# Mutating a nanobody against an Acinetobacter N-acetyltransferase

The target was UDP-4-amino-4,6-dideoxy-N-acetyl-beta-L-altrosamine N-acetyltransferase from Acinetobacter baumannii.

Target sequence: MLDQKNAQLRLLGHDDLEMVLQWRNHDDIRKWMDNSDIITLSDHFAWFERNKNRTDRLFYIFEYQQQPQGYISFVMIPNSTAYEWGFYIKPDAEKGMGQLLGNIALNHAFNKLGLEKGFGQVLSFN

Starting nanobody (VHH), numbered sequentially like the target: EVQLVESGGGLVQAGGSLRLSCVASGITISSRSLAWYRQPPGNERDWVATISRTAPVYADSVKGRFTVSRDNAKNTLYLQMNSLEPEDTATYYCWDDRNKIWGQGTLVTVSS

Predicted structure:
């Protein structure tokens, strides 16, 4: 059974971008995205650079036992406790990781970010 | 202590070439992504290029003209700049995202 005390979120960094892109371009994940095209490495890094300093967007790596298992984004709506969110789990992750990430993400939004009303699509398929 | 020290900047005429170096100490550059940024006079710092573990990546404005590389034995990151334009005038910085460390910068001036 997966244990929530072994789960954490950390901010997305440069060293994560290749790994996240491999997840994002995997057929099982990209077919559920608004844009299902293959993303190039150059476009992925450019996306990170355009967004990394935005105050209304936060991007995280979900870790279990200090191993990356998934990715999550929050897009905050200004002057509101509302937000949009989305996440995905790496291909071949252990069953239940999507539920765990979802629970951790909601707690983080409420307890750390002060956000109360989330809109979005959860793309966990384990 | 982690340090990044850029060098190789200077004055060059449009169409010319220049190679910048970023010597790292306190880290091993082969184990991480490293990046070049530039700050044009009076503007924000812009991303130029990153050398990832698998491949170099470039901003659209420099693609085809600039090449990023590294020499792991010298713990040094390079930026080869060809076909320079006046718009390339900026202070160039290297960046280690893992430690959140900037170098001191090296000034490149491209005259028309």
């Amino acid at each position: 059974m997966l244990d929530q005390k072994n789960a954490q979120l950390r901010l997305l960094g440069h060293d994560d971008l290749e790994m996240v892109l491999q997840w994002r371009n995997h057929d099982d994940i990209r077919k559920w995205m608004d844009n299902s095209d293959i993303i190039t490495l150059s476009d992925h890094f450019a996306w990170f650079e355009r967004n990394k300093n935005r105050t209304d967007r936060l991007f995280y790596i979900f870790e279990y036992q200090q191993q990356p298992q998934g990715y999550i984004s929050f897009v905050m709506i200004p002057n509101s406790t509302a937000y949009e969110w989305g996440f995905y789990i790496k291909p071949d992750a252990e069953k239940g990781m999507g539920q765990l990430l979802g629970n951790i993400a909601l707690n983080h939004a409420f307890n750390k970010l002060g956000l109360e009303k989330g809109f979005g699509q959860v793309l966990s398929f384990n | 202590e982690v340090q990044l020290v850029e060098s190789g900047g200077g004055l060059v005429q449009a169409g010319g070439s220049l190679r910048l170096s970023c010597v790292a100490s306190g880290i091993t550059i082969s184990s991480r992504s490293l990046a070049w940024y530039r700050q044009p006079p009076g503007n924000e710092r812009d991303w130029v290029a990153t050398i990832s573990r698998t491949a170099p990546v470039y901003a659209d404005s420099v693609k085809g003209r600039f090449t990023v590389s590294r020499d792991n034995a010298k713990n040094t990151l390079y930026l080869q700049m060809n076909s320079l334009e006046p718009e390339d005038t900026a202070t160039y910085y290297c960046w280690d995202d893992r430690n959140k460390i900037w170098g001191q910068g090296t000034l490149v001036t491209v005259s028309s």

All structures and effects on binding were predicted by computation, not measured.

## 1. R32H+D97V

The double mutant R32H+D97V was predicted to bind far worse than the starting nanobody, which remained the template. In the template, Arg32 in CDR1 only grazed target Asp15, while Asp97 in CDR3 lay against target His14 and hydrogen-bonded to its backbone. The mutant could not be placed on the target with confidence. A valine side chain cannot make that hydrogen bond, which made D97V a plausible cause, but the two mutations were not separated.

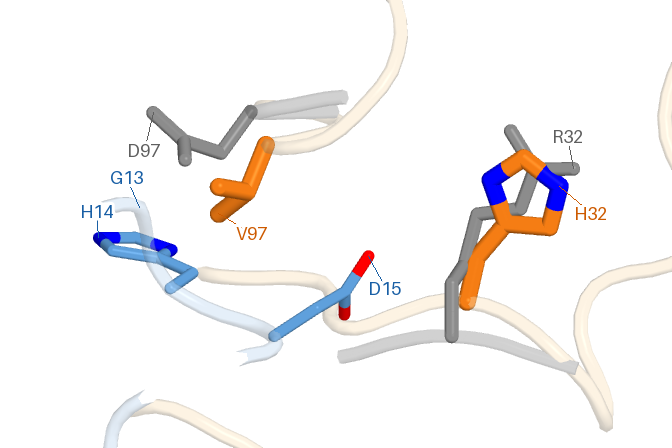
R32H+D97V laid onto the template's pose near target Gly13, His14 and Asp15, with old side chains in gray, new ones in orange and target residues in blue. The close-ups each come from a single predicted structure, whose polar contacts are dashed; only those that persist from model to model count as bonds in the text.

## 2. S52N

With S52N, predicted affinity decreased sharply, and the template was kept. The binder's Ser52, in CDR2, had hydrogen-bonded to target Glu18 and rested against both Glu18 and Phe45. No reliable pose emerged with asparagine. Since asparagine can also form hydrogen bonds, the likelier problem was fitting a larger amide into a space suited to a small hydroxyl.

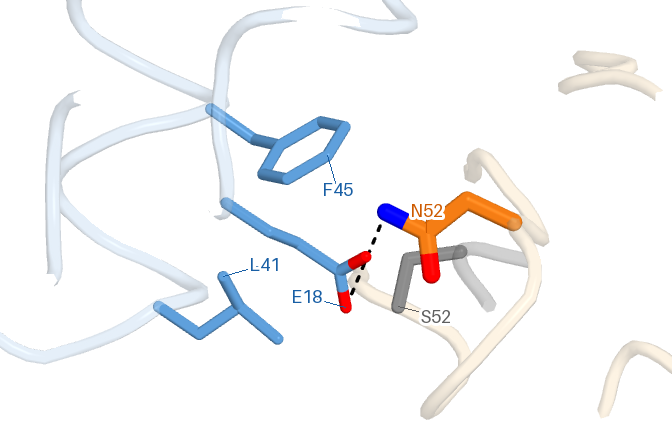
S52N beside target Glu18, Leu41 and Phe45.

## 3. S31K+S33T

The predicted effect of S31K+S33T, both in CDR1, was negative, and neither mutation was kept. Binder Ser31 had made no consistent contact, whereas Ser33 had used its backbone to hydrogen-bond to target Asp15. The mutant's placement was uncertain. Threonine retains the backbone groups, but its branched side chain might have shifted them. This mutant alone could not distinguish that from an effect of the lysine.

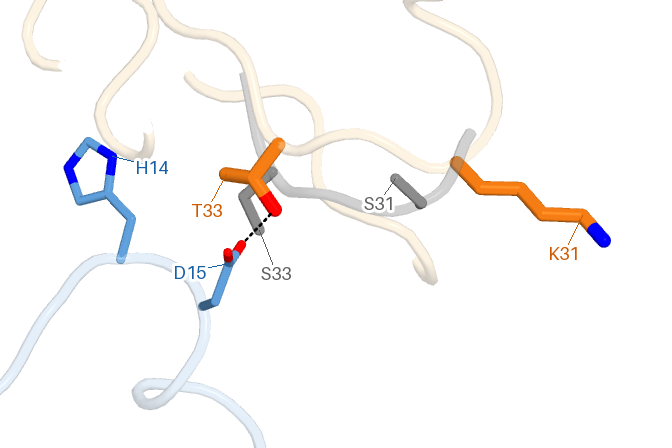
S31K+S33T with target His14 and Asp15.

## 4. T54S

T54S left predicted affinity essentially unchanged, so the template retained threonine. In CDR2, Thr54 had both hydrogen-bonded to target Glu18 and packed against it. Serine preserved the bond and gave up the packing. This suggested that the hydroxyl, a good partner for a carboxylate, mattered more here than threonine's methyl group.

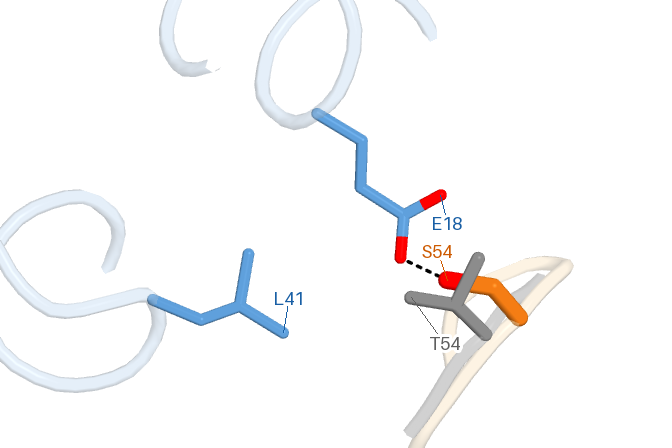
T54S near target Glu18 and Leu41.

## 5. D97S

D97S was predicted to bind much worse and was discarded. It replaced the CDR3 aspartate that had contacted target His14 and bonded to its backbone, and no trustworthy complex resulted. Serine is polar but shorter and uncharged, so it probably could not stand in for the carboxylate as a hydrogen-bond acceptor. A change at position 97 alone was thus enough for a large predicted loss.

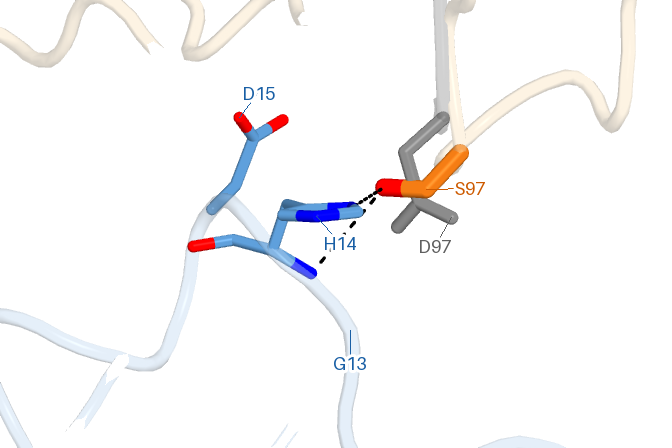
D97S with target Gly13, His14 and Asp15.

## 6. R53K+W95F

Predicted affinity increased with R53K+W95F, and this mutant became the template. In CDR2, the backbone of Arg53 had hydrogen-bonded to target Glu18, which Lys53 only brushed. In CDR3, Trp95 had made marginal contact with target His14 and Lys52, whereas Phe95 packed against His14. The smaller aromatic ring may have fitted the histidine more comfortably, although the gain could be assigned only to the pair.

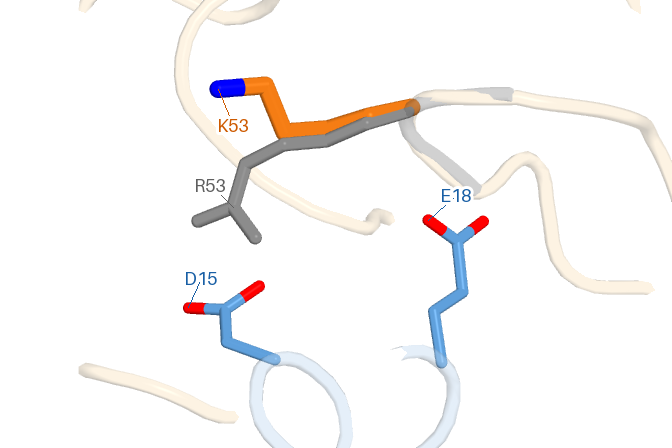
R53K beside target Asp15 and Glu18.

## 7. A55Y

On the new template, A55Y had a strongly negative predicted effect and was dropped. Ala55 in CDR2 had sat at the fringe of the interface, just reaching target Glu18 and Leu41. With tyrosine, the binding arrangement became uncertain. Light contact need not mean spare room, and the large ring may have crowded the target or distorted the loop carrying binder Ser52 and Thr54.

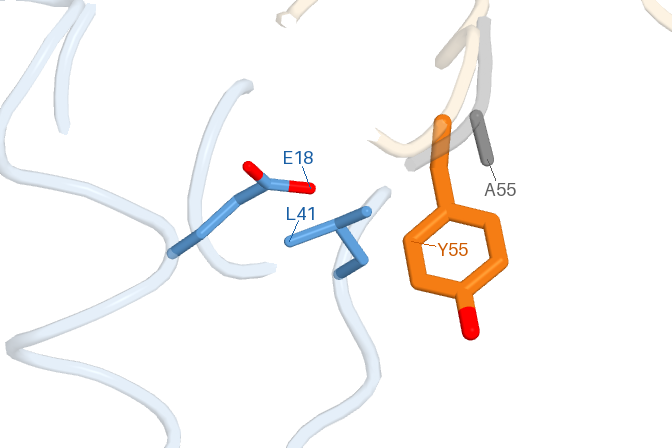
A55Y near target Glu18 and Leu41.

## 8. R98N

The R98N mutant was predicted to bind worse, so arginine stayed. Arg98 in CDR3 had formed a salt bridge with target Asp15, which the shorter, neutral asparagine hardly reached. Binder Ser52 gained packing against target Phe45, but this evidently did not compensate. Loss of the charge pair was the simplest explanation.

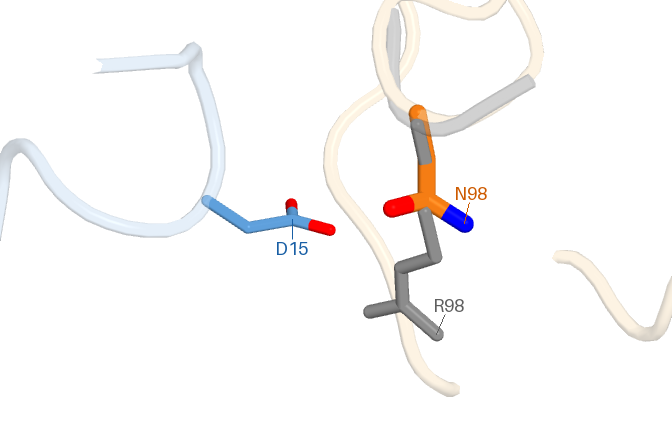
R98N with target Asp15.

## 9. D97S

When D97S was made on the template carrying R53K+W95F, predicted affinity again decreased steeply, and the mutation was rejected. Binder Asp97 had kept its packing and its hydrogen bond to the backbone of target His14 in this template, and serine again gave no dependable pose. The added contact between binder Phe95 and that histidine had apparently not made the aspartate dispensable.

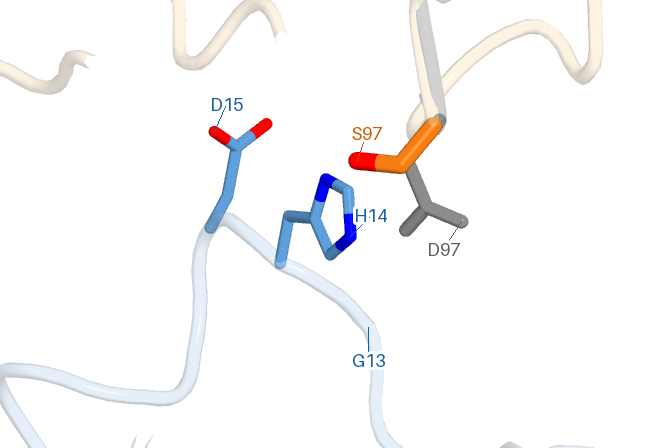
D97S laid onto the template's pose, with target Gly13, His14 and Asp15.

## 10. V57H

V57H was predicted to bind far worse than the template and was not retained. Val57 in CDR2 had nestled against Leu41, Ser42 and Phe45 on a target helix. The histidine mutant had no well-defined position on the target. A compact aliphatic side chain suits this largely hydrophobic patch, and the imidazole was probably too large, too polar or both.

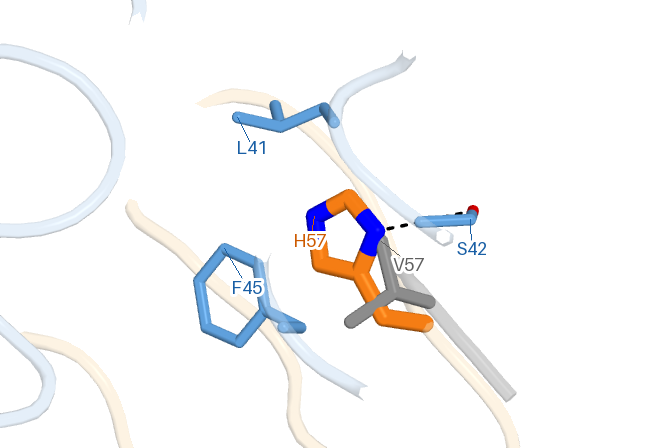
V57H beside target Leu41, Ser42 and Phe45.

## 11. S33A+V57R

For S33A+V57R, the predicted effect was strongly negative, leaving the template as it was. Binder Ser33 had leaned on target His14 and bonded through its backbone to Asp15, while binder Val57 had covered target Leu41, Ser42 and Phe45. The mutant's contacts could not be established. Placing a long, charged arginine on that patch was a likely liability, consistent with V57H, but removal of the Ser33 hydroxyl could also have contributed.

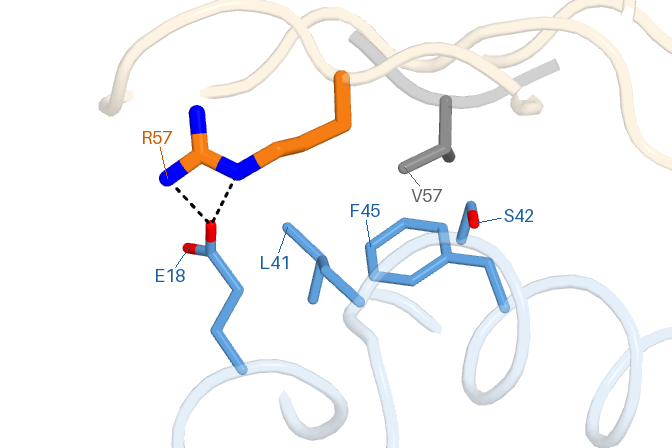
V57R with target Glu18, Leu41, Ser42 and Phe45.

## 12. D97N

D97N caused a large decrease in predicted affinity and was set aside. Asparagine is nearly the same size and shape as the aspartate that had engaged target His14 and its backbone, yet it yielded no convincing pose. Together with the serine and valine mutants, this pointed to a need for the carboxylate itself, perhaps because a charged group accepts hydrogen bonds more strongly than a neutral one.

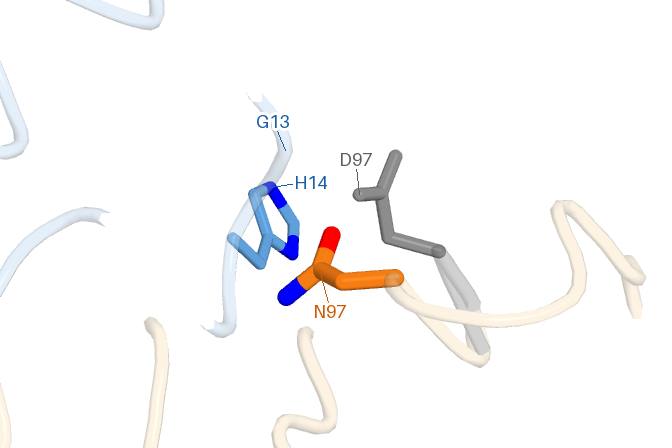
D97N laid onto the template's pose near target Gly13 and His14.

## 13. K53R+F95Q

K53R+F95Q was predicted to bind worse, and the template kept Lys53 and Phe95. Where binder Lys53 had only skimmed target Glu18, the restored arginine formed a salt bridge with target Asp15. Gln95 lost the packing that phenylalanine had made against target His14 and kept only faint contact with His14 and Lys52. Losing the aromatic ring may have outweighed the new charge pair, though neither mutation was tested alone.

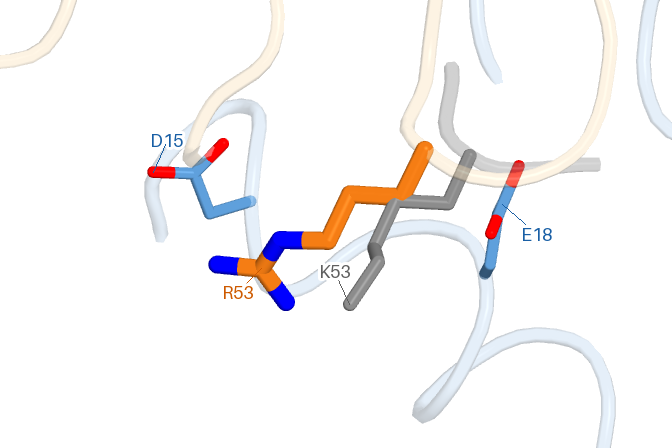
K53R beside target Asp15 and Glu18.

## 14. Y58P

With Y58P, predicted affinity increased greatly, and the mutation was carried into the template. Both tyrosine and proline at this CDR2 position made only glancing contact with target Ser42, so their own contacts did not explain the gain. Elsewhere, binder Ser52 gained packing against target Phe45, but that had also appeared in the unfavorable R98N mutant. Proline restricts the backbone and may have held neighboring Val57 and the rest of CDR2 in a suitable shape.

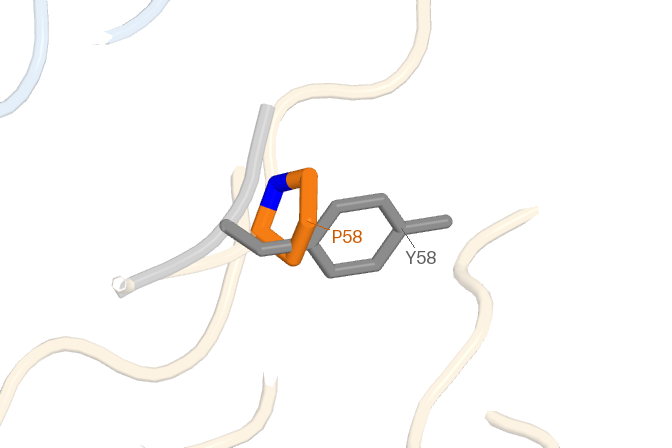
Y58P, with no target residue close enough to be drawn.

## 15. A35P

The predicted effect of A35P was positive, and it too joined the template. Ala35 in CDR1 had scarcely reached target His14, whereas proline packed against it. Binder Arg32 gained packing and a salt bridge with target Asp15, and binder Ser33 gained a hydrogen bond to the His14 backbone. Meanwhile, binder Phe95 lost its packing against His14. The proline ring appeared to take over that role and may have settled CDR1 closer to the target.

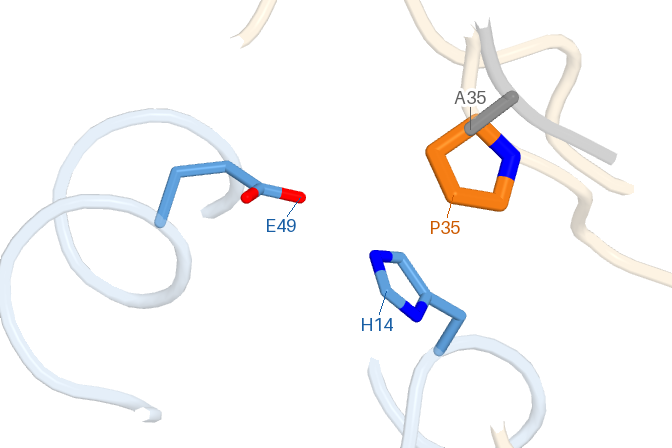
A35P near target His14 and Glu49.

## 16. S31K

S31K alone was predicted to bind about as well as the template and was not adopted. Serine and lysine at this CDR1 position both made only slight contact with target Asp15, so the added positive charge produced no salt bridge. This cast suspicion on S33T for the loss seen with S31K+S33T, although the template had changed in between.

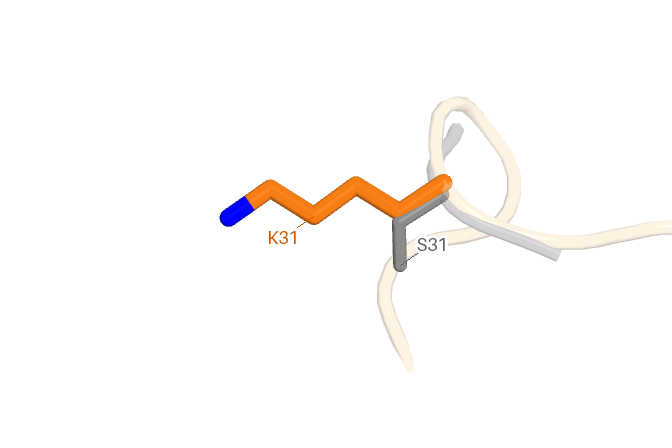
S31K, with no target residue near enough to be shown.

## The best design and what the predictions favored

The best design carried A35P+R53K+Y58P+W95F and was predicted to bind far better than the starting nanobody, with a confidently modelled interface.

Final sequence: EVQLVESGGGLVQAGGSLRLSCVASGITISSRSLPWYRQPPGNERDWVATISKTAPVPADSVKGRFTVSRDNAKNTLYLQMNSLEPEDTATYYCFDDRNKIWGQGTLVTVSS

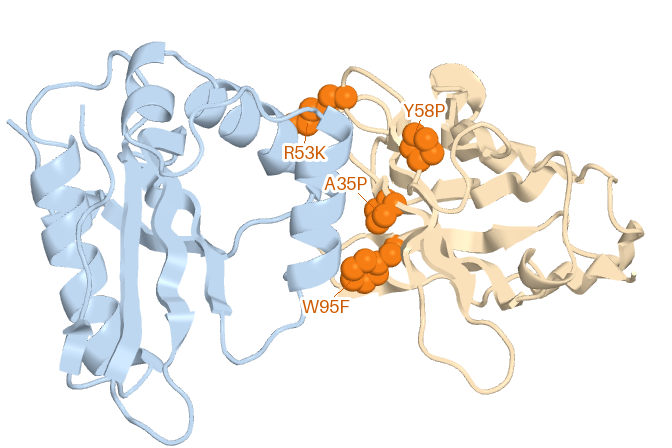
The whole final complex, with the target in pale blue, the binder in pale orange and the side chains that differ from the start as orange spheres.

Around target His14 and Asp15, the predictions favored a specific arrangement of charges. Binder Asp97 hydrogen-bonded to both the backbone and side chain of His14 in the final model, and every replacement tried was strongly disfavored even though the aspartate lay near the like charge of Asp15. Binder Arg32 and Arg98 formed salt bridges with Asp15, while Ser33 and Pro35 fitted against His14. Target Glu18 was best served by small hydroxyl side chains: serine at binder position 52, and threonine or serine at 54.

The helical face spanning target Leu41 to Glu49 called mainly for nonpolar and aromatic partners. Compact binder Val57 covered Leu41 and Phe45, with Thr50 and framework Trp47 also meeting Phe45. Framework Tyr37 hydrogen-bonded to target His14, Glu49 and Lys52. Binder positions 37, 47 and 50 were never mutated, so their importance rested on modelled contacts alone.

Overall, the predictions favored preserving these contacts and adjusting the residues beside them, with proline at binder positions 35 and 58, and Lys53 together with Phe95. They disfavored neutral replacements for Asp97 or Arg98, added bulk at positions 52 and 55, and large polar or charged side chains at 57.